Designing an antibody against a polymerase beta nucleotidyltransferase domain-containing protein

The target, a polymerase beta nucleotidyltransferase domain-containing protein: MNTTKHSLKLSQKEAVVKKISSYLHGECDEITAAYLFGSFVTEDSFADIDLGIITNVEPESSLNYELNLESKLERVIKYPMDIRIINRAPLSFCQSVIRNGRIVVDRDPNMRADFEGLILKKYFDFAPFHRRYLQEVINAPI

The starting antibody Fv, with heavy and light chains each numbered sequentially: VH: QVQLQQSGPELVRPGVSVKISCKGSGYTFTNSNTHWVKQSHAESLEWIGVIDSRTGWTNYNQKFKDKATMTVDISSSTAYLELARLTSEDSAIYYCARKKKLPPALAYWGQGTLVTVSS VL: DIVMTQTPKFLLVSAGDKVTITCKASQSIGNDLTWYQQKPGQSPKLLIYYASKRYTGVPDRFTGSGYGTDFTFTISTVQAEDLAVYFCQQNLEEPRTFGGGTKVEIK

Predicted complex (target, then binder):
Amino acid sequence: MNTTKHSLKLSQKEAVVKKISSYLHGECDEITAAYLFGSFVTEDSFADIDLGIITNVEPESSLNYELNLESKLERVIKYPMDIRIINRAPLSFCQSVIRNGRIVVDRDPNMRADFEGLILKKYFDFAPFHRRYLQEVINAPI
Amino acid sequence: QVQLQQSGPELVRPGVSVKISCKGSGYTFTNSNTHWVKQSHAESLEWIGVIDSRTGWTNYNQKFKDKATMTVDISSSTAYLELARLTSEDSAIYYCARKKKLPPALAYWGQGTLVTVSS
Amino acid sequence: DIVMTQTPKFLLVSAGDKVTITCKASQSIGNDLTWYQQKPGQSPKLLIYYASKRYTGVPDRFTGSGYGTDFTFTISTVQAEDLAVYFCQQNLEEPRTFGGGTKVEIK
């Protein structure tokens, strides 16, 4: 399979970001928020471009929606895409996207703030408490 | 049910401007983009452009970039198409249209607004 | 811009005939092809999206096929109410260009 790494200057990356944002605004009005994340955002080289999206509709198949949008964007921007709907993705994944992601679509800032707030609250309340609780239970006298 | 109601016919002189309205109902107006399409003849449809009602973002067919201006008024759920410096070549039926949420195709169309430019 | 070449421009047929209309894209558009029907005095109506998927309420006699650059629209047994102009449109990228249309008349 294709394992090609790409390396782009900052100005070239910004041109790609603008293309993605423009496509999502024009073609994907069901996407209320979108984040670029992963190595495209954080590193000098990348194999694909990771996109997390929040939609205002529930597709019949999230996988089919994601693959179709990947196919469309790849034909337009000429780079491999990895697209994931995050409306109900696993908590740790959503937190990773929110923490490390760059917003490229923001049609409903209040909804996005509410989503981010809820994910962060659940992640920090659950993850560190759960690990600490398990540690205390494991070490407790039986 | 989604409905798109356009403003009535316009008969205008060359050189003036016209502003066509498209009022949406039956869905939240801000949840989808509005497209505009020109029909010069029964067998001629041309895509003019698209406007994102929430952000005001627009993209125009290059052919219409200096002719057409799209705007929205969220409070009245109305999209507008303004056509400038009209000539006889601008005589056409103008449609607004919107997609249903997931299929990419334009499922909802206004009734059309006839613009006639007479010399 | 992606050019959509639609043929034929005109068909005169009898009720019960099979109608075949083609669209050719100037570059690959995958399955991002839509077919519309416009009856006299009406707005366009969506018939088929993603090249082959019927929109809600569209009768089985309307079918579409194709992928890449070559697309076909078929009315298997044409009826009197199918008198209309038919258009293809590509939905891959803006501008969302249309084919030149095909006028179907029934004897």

All structures and effects described here were predicted by computation, not measured in the lab.

1. The first candidate carried light G30I, and the predicted effect was strongly negative. The glycine, in CDR-L1, had only grazed target R75. With isoleucine there, the antibody could not be placed reliably on the target, so there were no new contacts to interpret. The loop may have depended on glycine's small size or backbone freedom. The starting sequence remained the working design.

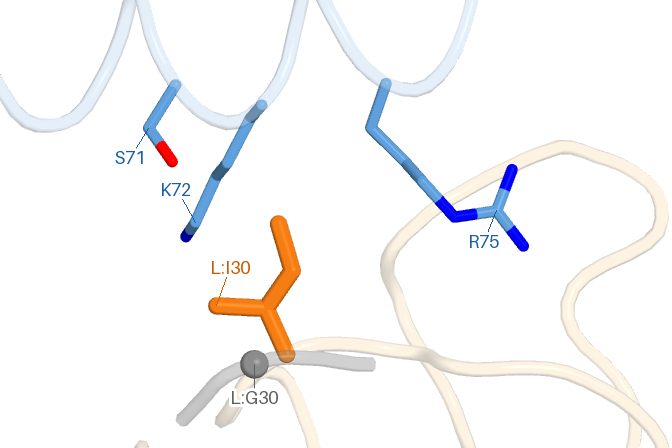
Light G30I near target S71, K72 and R75, with the old side chain in gray, the new one in orange and target residues in blue. The close-ups each come from a single predicted structure, whose polar contacts are dashed; the discussion ignores those that don't recur across predictions.

2. Light G30S, at the same position, was predicted to diminish binding sharply. Glycine's faint contact with target R75 again gave way to a complex too uncertain to read, and the change was dropped. Serine is small and polar, so bulk or greasiness alone seemed an unlikely cause of the two losses.

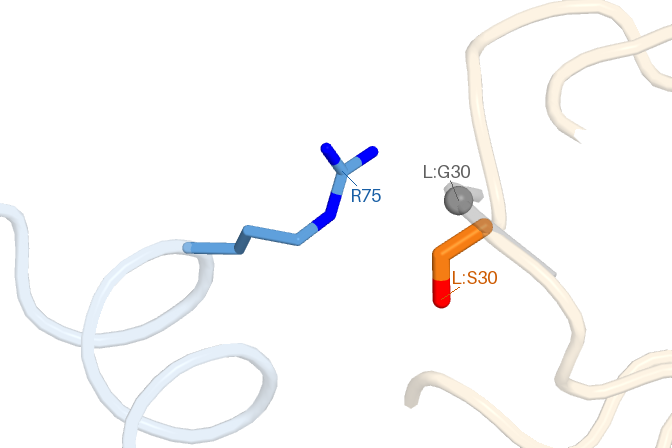
Light G30S beside target R75.

3. Heavy W57D, in CDR-H2, was predicted to be severely damaging. The tryptophan had lain against target S22, H25 and G26, whereas the aspartate version had no dependable binding arrangement. A broad ring suits the flat patch that a glycine leaves on a helix, and a short, charged side chain probably could not cover it. The tryptophan stayed.

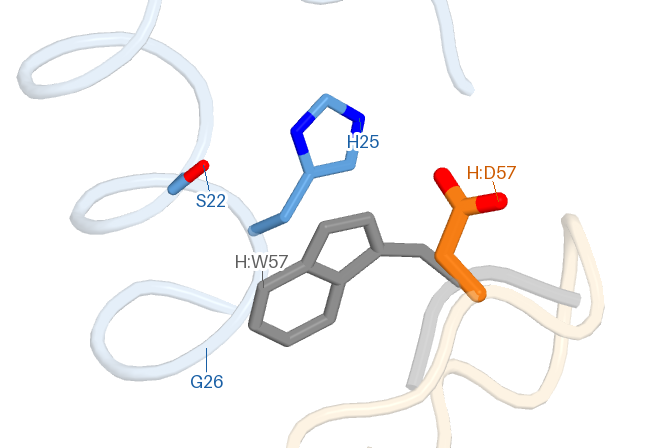
Heavy W57D laid onto the earlier design's pose, with target S22, H25 and G26.

4. With heavy S32Y, in CDR-H1, the modelled interface improved. Serine and tyrosine both made only marginal contact with target D29, so the local contacts did not explain the gain. Elsewhere, heavy D52 acquired a hydrogen bond to target H25, which suggested that the larger residue acted indirectly, perhaps by settling the neighbouring loops. This candidate became the working design.

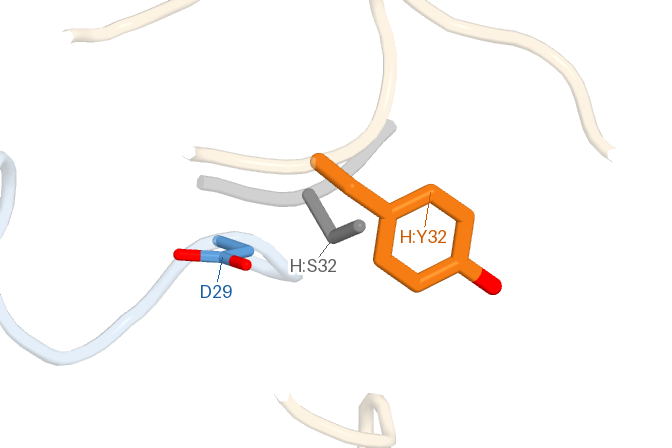
Heavy S32Y beside target D29.

5. Light E94Q, in CDR-L3, was expected to enhance affinity. The glutamate had held its negative charge close to that of target E27. Glutamine rested against target G26 and E27, hydrogen bonding to the G26 backbone and to E27, while light L92 gained a backbone hydrogen bond to target Y23. An amide has nearly the shape of the acid but is neutral and can donate hydrogen bonds, so it probably turned a repulsion into an attraction. The change was carried forward alongside heavy S32Y.

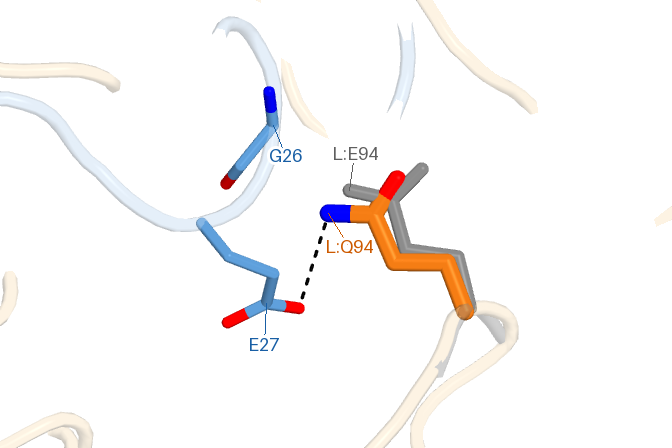
Light E94Q with target G26 and E27.

6. The next candidate carried heavy V50Q, in CDR-H2, and the modelled interface deteriorated badly. Valine had scarcely reached target G26, whereas glutamine pressed against it and hydrogen bonded to its backbone. New hydrogen bonds also linked heavy K101 to the target D29 backbone and light Y50 to target K72. However, heavy N33 lost its bond to the target G26 backbone, heavy W57 lost contact with target S22, and light L92 lost its bond to target Y23. The longer side chain may have won its contact by displacing better ones. Valine was retained.

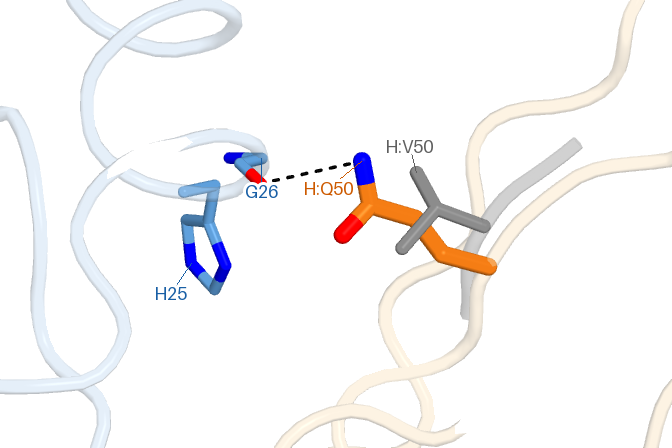
Heavy V50Q near target H25 and G26.

7. Light L92F, in CDR-L3, was expected to reduce affinity. Leucine had nestled against target K72, R75 and V76, along one face of a helix. Phenylalanine kept the backbone hydrogen bond to target Y23, but of those helix residues it held only R75. A rigid, flat ring apparently fitted this surface less well than a branched side chain, and leucine stayed.

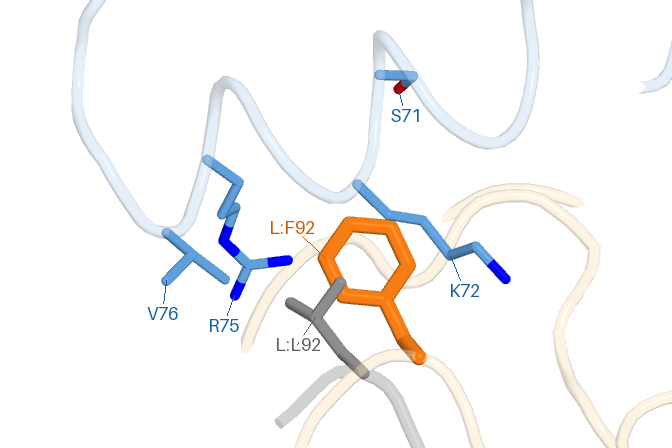
Light L92F with target S71, K72, R75 and V76.

8. Heavy N31G, in CDR-H1, was predicted to be tolerated, with no clear gain or loss. The asparagine had hydrogen bonded to target N56 in the starting model, but in the working design it only skimmed target D29 and N56, as did glycine. Its side chain therefore seemed to contribute little. The change was not adopted.

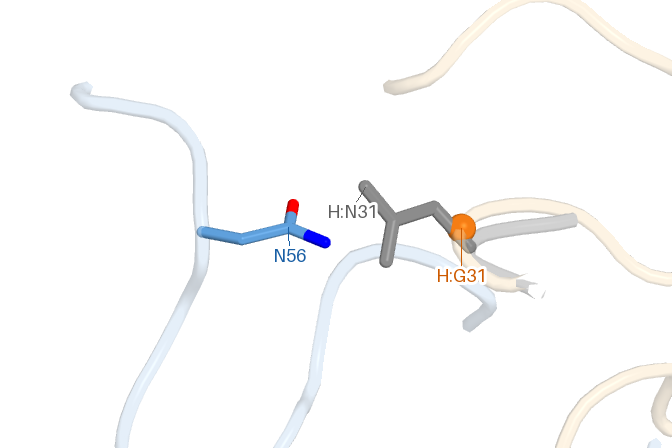
Heavy N31G beside target N56.

9. For light G30D, the predicted effect was negative. Where glycine had hardly met target R75, aspartate lay against it and formed a salt bridge. Heavy R54 also gained a hydrogen bond to the target R107 backbone, but light L92 lost contact with target V76. Pairing opposite charges apparently did not repay the cost of replacing glycine, and the candidate was set aside.

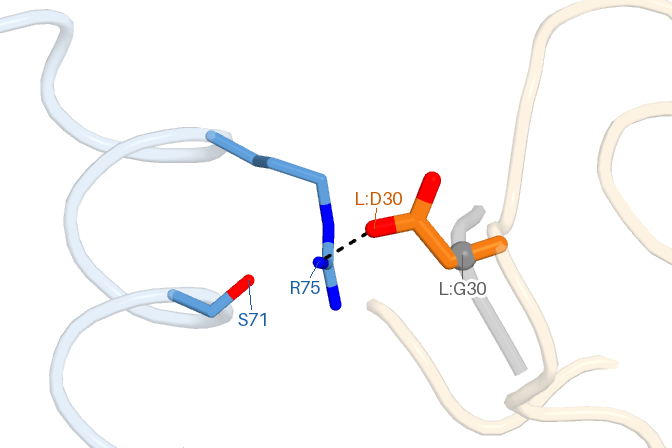
Light G30D near target S71 and R75.

10. Heavy T55S, in CDR-H2, had an essentially neutral predicted effect. Threonine had made glancing contacts with target H25, D106 and R107. Serine kept only the one with H25, while heavy D52 settled against that same histidine. The lost methyl group appeared to matter little, and the working design kept threonine.

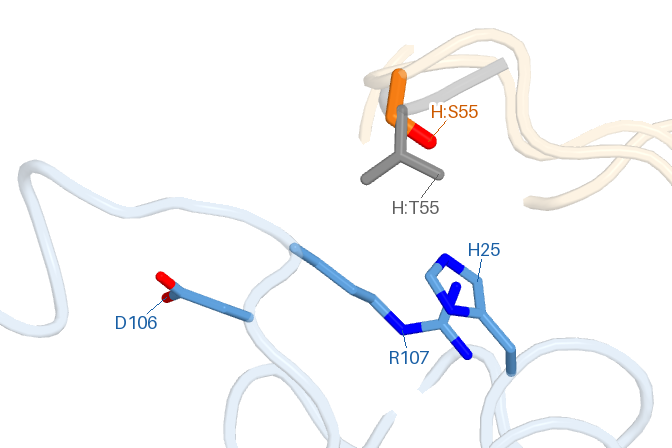
Heavy T55S with target H25, D106 and R107.

11. Light G30Y was predicted to diminish binding. Tyrosine turned glycine's slight touch on target R75 into a firm contact, but light D32 no longer sat snugly against target K72. Branched, small polar, acidic and aromatic replacements had now all fallen short. The simplest inference was that glycine allowed a loop shape or close approach that these side chains disturbed, and it remained in place.

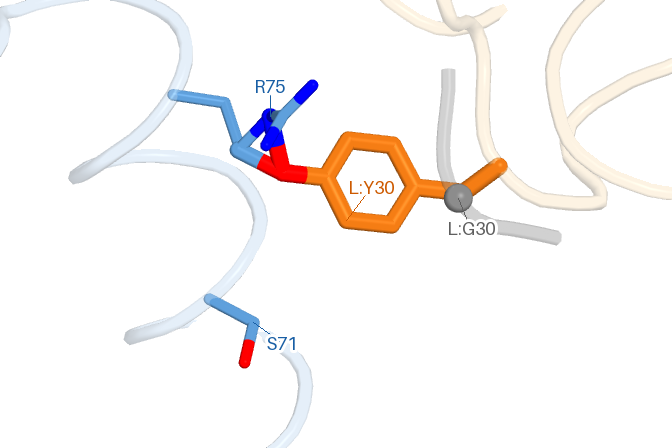
Light G30Y near target S71 and R75.

12. Light D32K, a charge reversal in CDR-L1, was predicted to be highly damaging. Aspartate had lain against target K72 and formed a salt bridge with it. Lysine kept the contact and hydrogen bonded to target N68, but it put one positive charge beside another, the likely source of the loss. Farther away, heavy N33 lost its hydrogen bond to the target G26 backbone, and heavy K99 lost its close contact with target D29. Aspartate was kept.

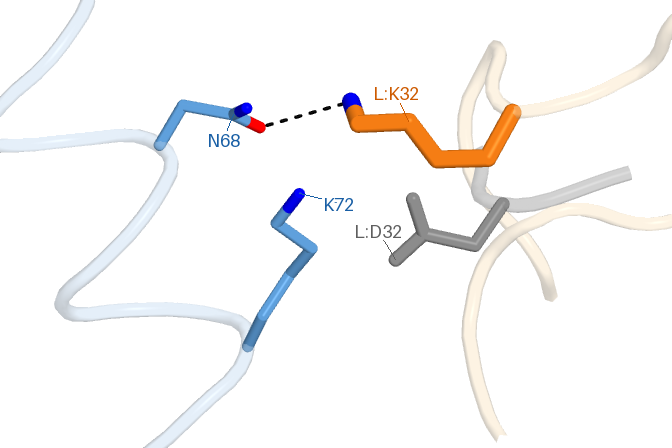
Light D32K with target N68 and K72.

13. Heavy P103G, in CDR-H3, was predicted to boost binding. Neither residue touched the target consistently, so contacts offered no explanation. Proline restricts the backbone while glycine frees it, and that freedom may have helped the loop present neighbouring heavy L102 to the target with less strain. The change joined the working design.

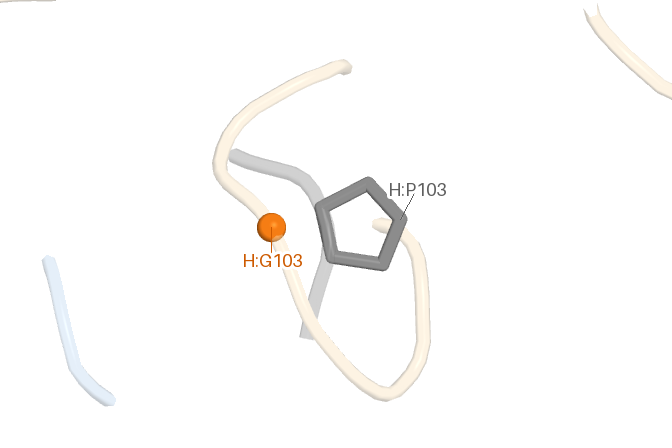
Heavy P103G, with no target residue close enough to be drawn.

14. Heavy K101H, also in CDR-H3, was predicted to be tolerated without a clear benefit. Both lysine and histidine leaned on target V57, and heavy K99 gained a hydrogen bond to the target E27 backbone. Contact with a valine needs no charge, which may be why either residue served. The working design kept lysine.

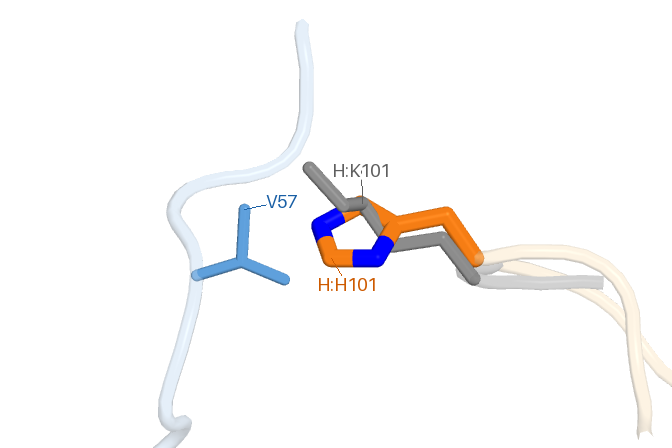
Heavy K101H beside target V57.

The best design combined heavy S32Y, light E94Q and heavy P103G. Its interface was modelled with confidence, and the predicted effect relative to the start was strongly positive.

The final sequence: VH: QVQLQQSGPELVRPGVSVKISCKGSGYTFTNYNTHWVKQSHAESLEWIGVIDSRTGWTNYNQKFKDKATMTVDISSSTAYLELARLTSEDSAIYYCARKKKLGPALAYWGQGTLVTVSS VL: DIVMTQTPKFLLVSAGDKVTITCKASQSIGNDLTWYQQKPGQSPKLLIYYASKRYTGVPDRFTGSGYGTDFTFTISTVQAEDLAVYFCQQNLEQPRTFGGGTKVEIK

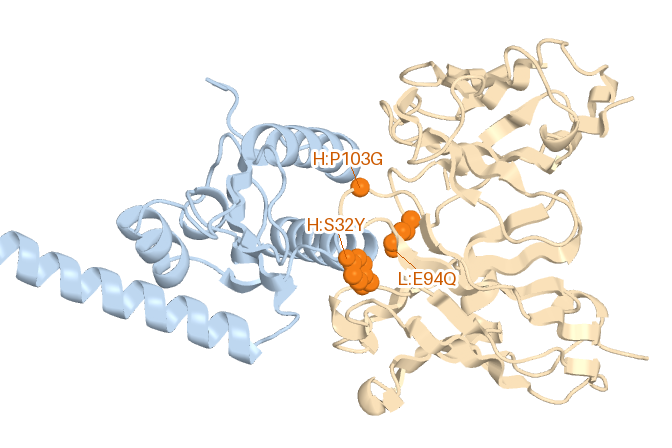
The whole final complex, with the target in pale blue, the binder in pale orange and the side chains that differ from the start as orange spheres.

Overall, the predictions favored a binder that matched the target's charges patch by patch. Acidic residues met basic ones, with light D32 at target K72 and heavy D52 at target R107. Heavy R54, heavy K99 and light R96 paired with target D108, E30 and E27, respectively. Of these salt bridges, only the one from light D32 was tested directly. At light 94, facing target E27, a neutral amide was preferred to an acid.

For shape, the predictions favored a broad ring at heavy 57 over target S22, H25 and G26, and leucine at light 92 against target K72, R75 and V76. Two untested residues also carried the modelled interface: heavy N33, hydrogen bonding to target H25, G26, D29 and R107, and heavy L102, lying against target E30, V57, P59 and Y65. Glycine at light 30 and heavy 103 and tyrosine at heavy 32 were preferred despite little or no target contact, while heavy 31, 55 and 101 accepted the one substitution each received.

The predictions argued against like charges next to target E27 or K72, aspartate in place of heavy W57, phenylalanine at light 92, glutamine at heavy 50 and every side chain tried at light 30. A new hydrogen bond or salt bridge was not enough on its own, and the favored changes were ones that left the established contacts intact.